User: The target is an EVE domain-containing protein from Micrococcales, possibly a single domain: MAWYLCAISPNEPRNWQLCKERGLWGYTRGTPKCEAGDHLLFWIGKRGYIGYGLVTDMPRRPRSKADAPWAGGTDRFTAVVPMTVQVEIAEPVFLPFVNNVQQDTGFNTGQLQRGMSLVPNDAATRITARLLERYFEAQGEAEGSESPDRA
The starting design is a 90-residue minibinder: ESEIIEELIREVEELGGDEFAELLVDFLKVFLEPLSSDGPSGNGPAIKAEIIKILKIFIKILRRRARRKKDREKFERVIALLEELIAEIQ

This is the structural model for those sequences.
Amino acid sequence: MAWYLCAISPNEPRNWQLCKERGLWGYTRGTPKCEAGDHLLFWIGKRGYIGYGLVTDMPRRPRSKADAPWAGGTDRFTAVVPMTVQVEIAEPVFLPFVNNVQQDTGFNTGQLQRGMSLVPNDAATRITARLLERYFEAQGEAEGSESPDRA
Amino acid sequence: ESEIIEELIREVEELGGDEFAELLVDFLKVFLEPLSSDGPSGNGPAIKAEIIKILKIFIKILRRRARRKKDREKFERVIALLEELIAEIQ
Repeated sequence: MAWYLCAISPNEPRNWQLCKERGLWGYTRGTPKCEAGDHLLFWIGKRGYIGYGLVTDMPRRPRSKADAPWAGGTDRFTAVVPMTVQVEIAEPVFLPFVNNVQQDTGFNTGQLQRGMSLVPNDAATRITARLLERYFEAQGEAEGSESPDRA
Repeated sequence: ESEIIEELIREVEELGGDEFAELLVDFLKVFLEPLSSDGPSGNGPAIKAEIIKILKIFIKILRRRARRKKDREKFERVIALLEELIAEIQ
């Protein structure tokens, strides 16, 4: 199984909402190499990792606005990736950079903004473990029964 | 190790198809099967510590759900396997 980085534009927040509602990820640079059963790792620009999801079917060419519901439609988006969001958190996980390279993934800032780059499995493990920890803390199910966090 | 993970996946799938069970199966398949396999990935101690923390979170949730569910024995089997997996990783 492979992991692909999906860059969410912070300037187009309605696009991410539509992705979640429609179960589609939009791609603008040809046809992505992901397959059904692969995972998507969601990065919101300048903020961090916010979630991950599962590719549910093969990528396809959108033929109408319904297939590419984001601004620009089929003029901008060359492929759509059917997917479901498995985990999303409210406060992104920011991982450190050295010389504009993110240490856990090896991506430079340009690669993080382009999206659909292959993520090394050990980086995906570290990031998704942190996402899962935050996800269950937010639901109160990850808390022990004795010591709730202070506001 | 990989035998425990395969048995865990089978047992969790038998719990039924709620969202929690699906997340746990996905975690086991994606993160732990590569951890137990022979490869150059170089899983360090920090990655193992993060995985153990998440496994303990899953155990806590399973214990809460076992109190509410009539199929308590199925949850207890999964909890026991997760505890065994943690012991093997440490």
Where do they meet?

Expert: The binder's second and third helices lie across the target's helical stretch from N121 to F136, also reaching strand residues W3, H39, Q86 and V87. All structures and binding outcomes here are computed, not measured.

User: Does R64K in the binder undermine what the starting design does well?

Expert: No, it is predicted to keep pace. R64, in the third helix, only grazes the target's G140, E143 and S145, while lysine hydrogen-bonds to the G140 backbone. Either cation seems acceptable here, and R64 stays.

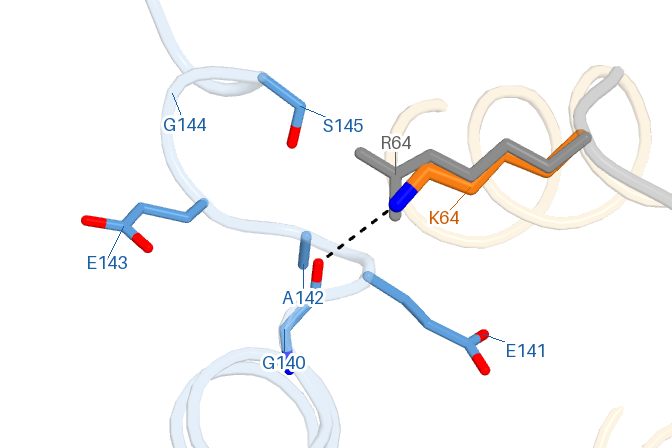
R64K near target G140 and E143, with the old side chain gray, the new orange and target residues blue. Here and below, any dashes link polar atoms that lie close in one sampled model; the text follows the consensus of the predictions, so the two can differ.

User: What is the expected binding outcome of K53E?

Expert: Probably diminished binding. K53, in the third helix, lies against the target's E133 and forms a salt bridge. The mutant has no reliable placement, plausibly because two negative charges would now meet. K53 stays.

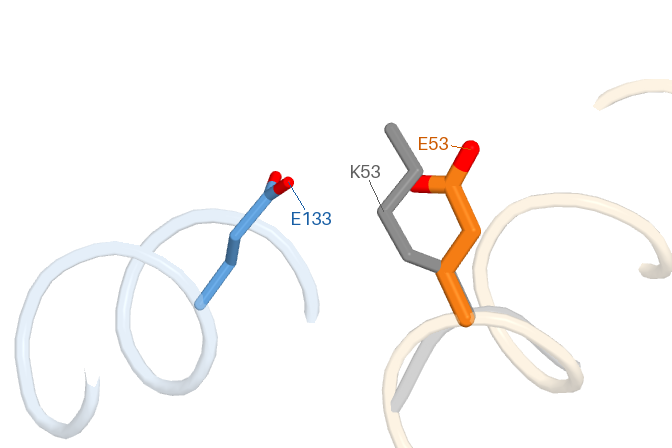
K53E beside target E133, overlaid on the earlier pose.

User: Any binding penalty from E19R?

Expert: None; the prediction is a bonus. In the second helix, E19 hydrogen-bonds to the target's Y135. Arginine instead rests against that ring and donates a hydrogen bond to the Q86 backbone, which may explain the gain. This becomes the running best.

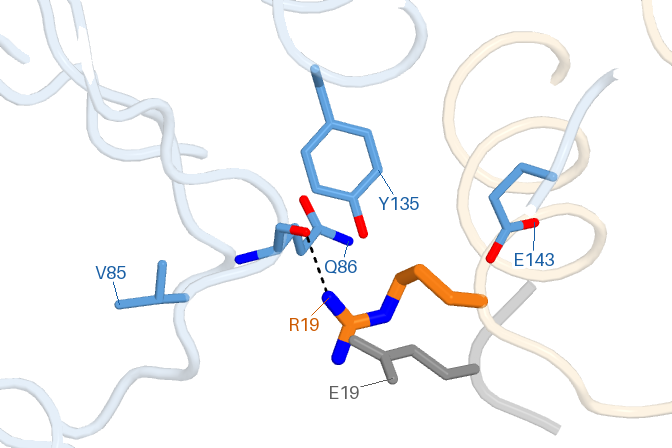
E19R with target Q86 and Y135.

User: Does S41R make the binder bind better?

Expert: No, predicted binding stays about the same. This loop serine only brushes the target's N121, and arginine finds no lasting partner. S41 stays.

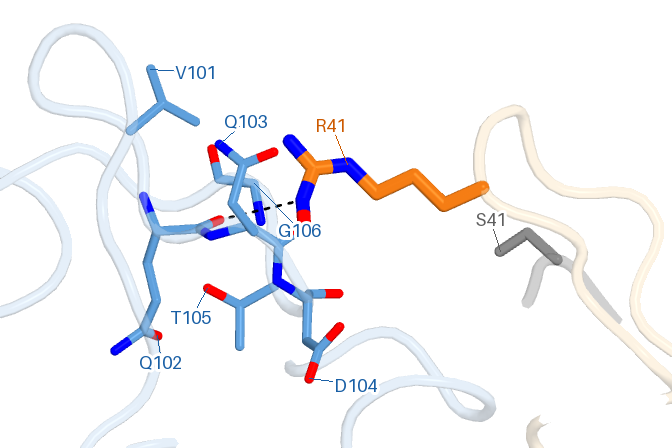
S41R near target V101 to G106, with the old binder overlaid on the new pose.

User: How does the I61D and R68H mutant fare against the running best?

Expert: About equally, as modelled. Both sit in the third helix. Aspartate touches the target's F136 as isoleucine does, and position 68 makes no stable contact either way. Elsewhere, binder I57 gains F136, among other additions, while V30 loses the target's W3. Neither substitution is kept.

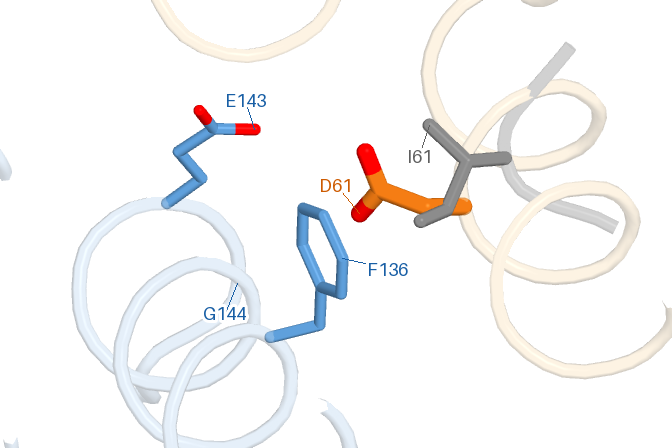
I61D with target F136 and E143.

User: Do R19E and L23K undermine what the running best does well?

Expert: Yes, predicted binding falls sharply, with no dependable pose. R19E gives up the bond to the target's Q86, but merely restores the starting residue, so suspicion falls on L23K. That second-helix leucine nestles among the target's Q86, V87, Y135 and F136, a largely nonpolar patch where burying a charge is probably costly. Both are dropped.

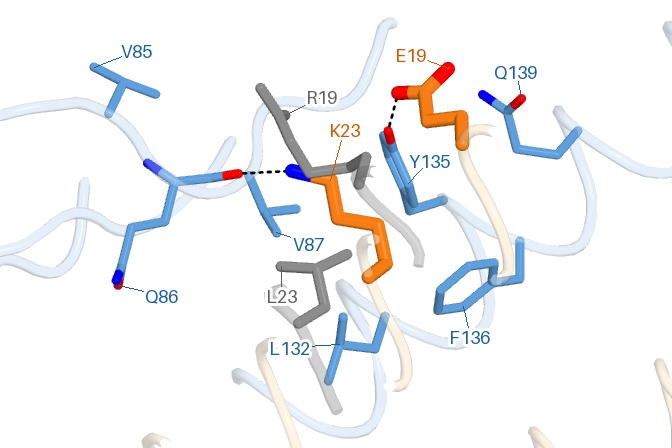
R19E and L23K with target Q86, V87, Y135 and F136.

User: What is the expected outcome of L23Q with F58Y?

Expert: Probably greatly diminished binding, again without a settled pose. L23 and the third helix's F58 both normally touch the target's F136. Each substitution brings a polar group to that greasy surface, so either could be responsible. Neither is kept.

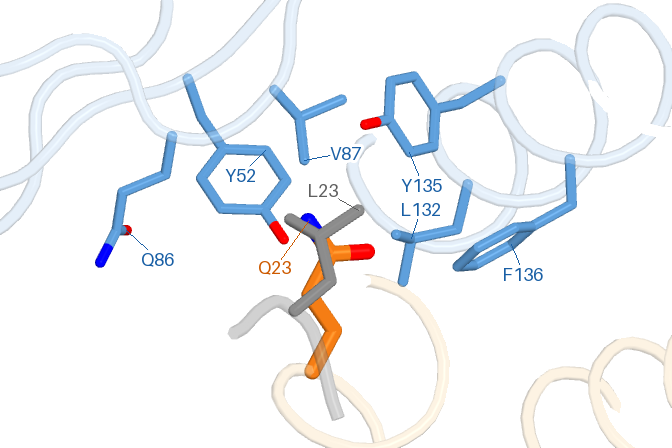
L23Q with target V87, L132, Y135 and F136.

User: Any penalty from R19Y with R68M?

Expert: Yes, a predicted penalty. Tyrosine keeps arginine's contacts with the target's Y135 and Q86 backbone, and adds a bond to the V85 backbone. Position 68 still has no stable partner. The contacts don't explain the decline, and both are dropped.

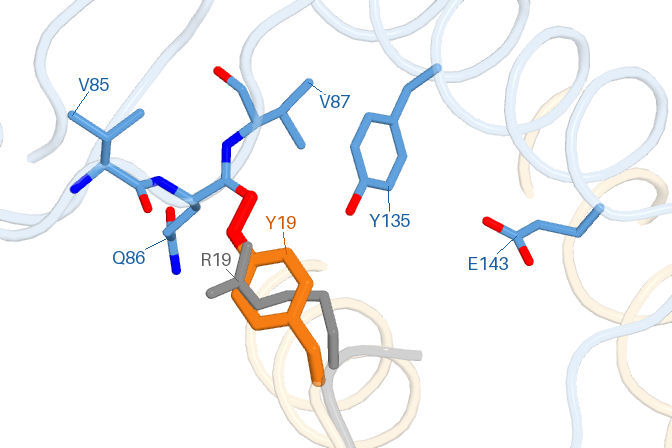
R19Y with target V85, Q86 and Y135.

User: Do I61L and R65K improve binding?

Expert: No, the mutant is predicted to bind worse. Leucine keeps the contact with the target's F136, but lysine loses the salt bridge that R65, a helical turn along, makes with the target's E143. That loss is a plausible cause, though untested alone. Neither is kept.

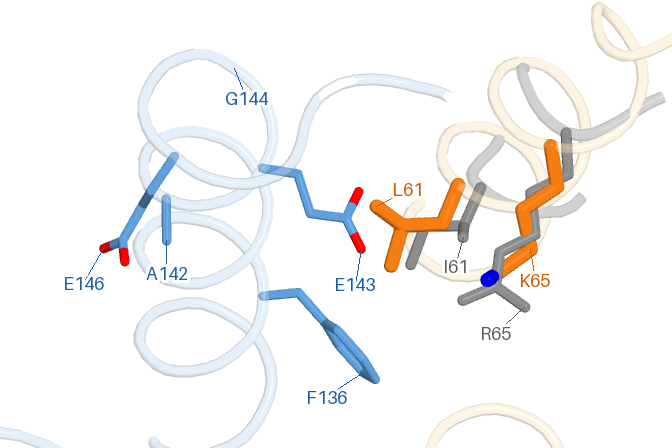
I61L and R65K with target F136 and E143.

User: How does D26E fare against the running best?

Expert: It fares worse in the prediction. D26, in the second helix, hydrogen-bonds to the target's H39. The longer glutamate keeps that bond and also leans on the ring, so the contacts offer no clear reason. D26 stays.

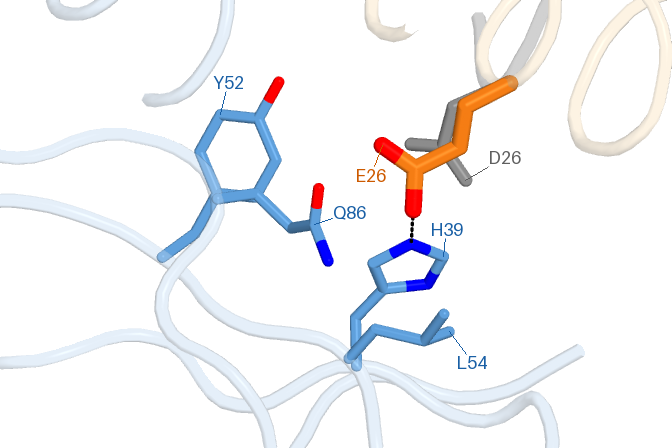
D26E with target H39, Y52 and Q86.

User: Do D26Y and R64Q undermine the running best?

Expert: Yes, they are predicted to. Tyrosine keeps the bond to the target's H39 and reaches Y52 and Q86, but binder V30 loses the target's W3, and Q64 loses arginine's contact with G144. Larger residues may fit poorly at 26, though R64Q could share the blame. Both are dropped.

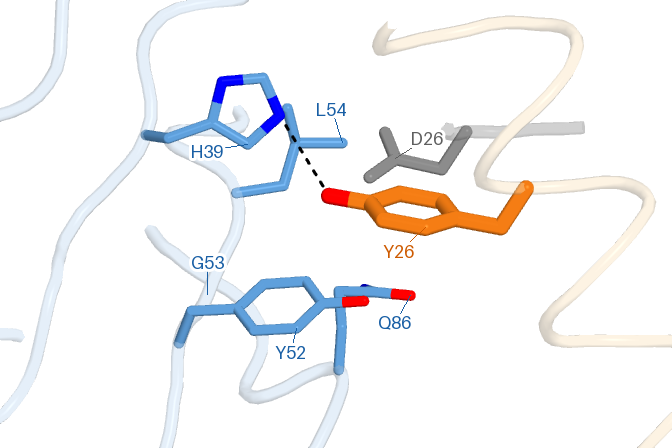
D26Y with target H39, Y52 and Q86.

User: What is the expected outcome of F20M?

Expert: Probably unchanged binding. Methionine lies against the target's F136 just as this second-helix phenylalanine does, suggesting the ring is dispensable. The substitution is not carried forward.

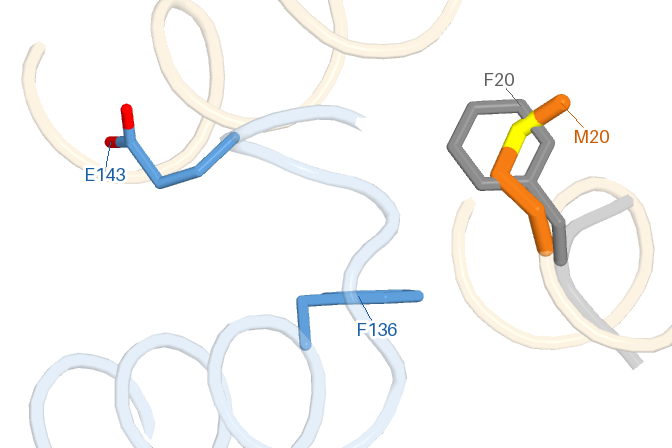
F20M with target F136 and E143.

User: Any penalty from P34A with I61T?

Expert: None; the prediction is a large bonus. P34, in the second helix, has no stable target contact, whereas alanine meets the target's N121 and D122. T61 lets go of F136. The binder shifts: its L23 gains the target's L132 and its F27 gains T125 and A129, while V30 leaves M1. Removing proline may let the helix settle better, but neither substitution is tested alone. This is the new running best.

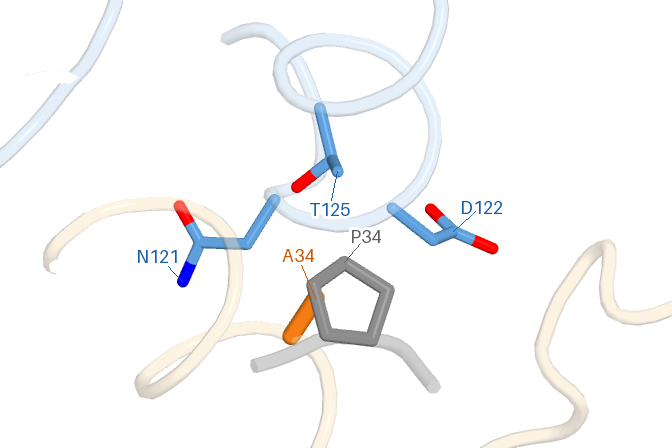
P34A with target N121, D122 and T125, with the old binder overlaid on the new pose.

User: Do F20A and I47F improve binding?

Expert: Yes, predicted binding goes up. Alanine still touches the target's F136. In the third helix, I47 contacts the target's R126, while the broader phenylalanine covers T125 too. Binder I54, F58 and T61 also gain contacts with the target's E133, L132 and F136, respectively. Less bulk at one end and more at the other may seat the helices better. Both join the running best.

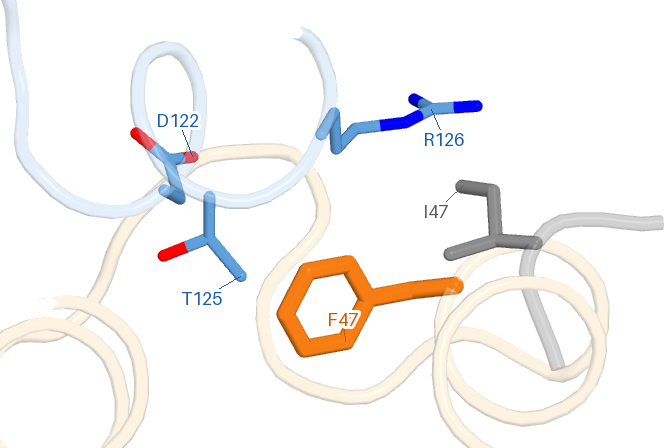
I47F with target D122, T125 and R126.

User: How does R19Y alone fare against this running best?

Expert: About equally, as computed. Arginine's hydrogen bonds to the target's Q86 backbone and side chain give way to tyrosine resting on Y135, apparently an even trade. The earlier decline with R19Y may therefore reflect R68M or the earlier pose. R19 stays.

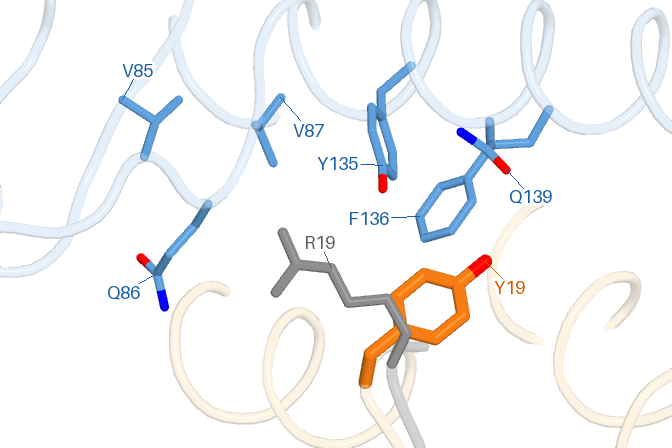
R19Y with target Q86 and Y135.

User: Do R19L and A34L undermine the running best?

Expert: Yes, heavily, in the prediction. L19 loses the bonds to the target's Q86 and scarcely reaches Y135. L34 keeps the target's N121 and D122 and adds T125, but binder V30 and F31 lose a backbone hydrogen bond and a contact, respectively, with T125. Binder E33 moves from the target's N121 to M1. Leucine at 34 may wedge the helix away, though R19L could contribute. Neither is kept.

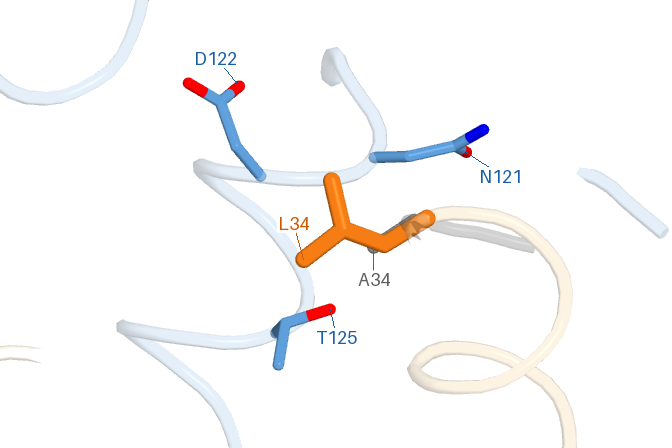
A34L with target N121, D122 and T125.

User: Which design is best overall?

Expert: The one carrying E19R, F20A, P34A, I47F and I61T, predicted to bind far better than the start, with a confidently modelled interface: ESEIIEELIREVEELGGDRAAELLVDFLKVFLEALSSDGPSGNGPAFKAEIIKILKIFIKTLRRRARRKKDREKFERVIALLEELIAEIQ

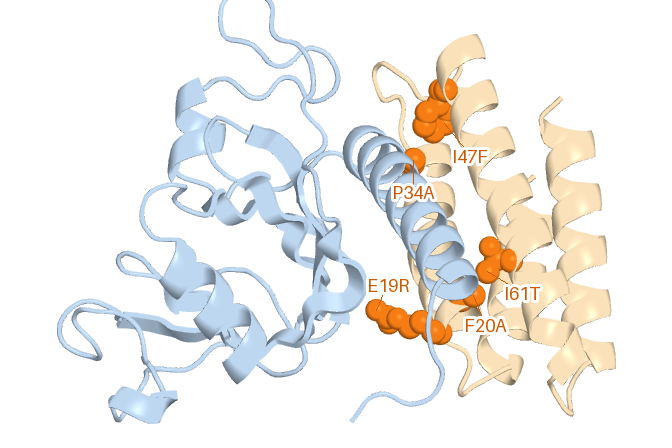
The final complex, target pale blue and binder pale orange, with side chains differing from the start as orange spheres.

User: What does this target want from a binder?

Expert: The predictions favor nonpolar coverage of its T125, A129, L132, Y135 and F136, supplied by binder L23, F27, V30, F31, F47, I54, I57 and F58. Around that core they favor complementary charges: binder K53 against the target's E133, E50 against R126 and R130, and an arginine near E143.

At binder position 19, arginine bonding to the target's Q86 does well, and tyrosine matches it in the final pose. Alanine at 20 and 34 and threonine at 61 belong to the best design, though each arrives in a pair.

The predictions argue against a negative charge at 53, polar residues at 23 and larger residues at 26. Leucine at 19 and 34 together also does badly. Extra contacts alone do not guarantee better predicted binding.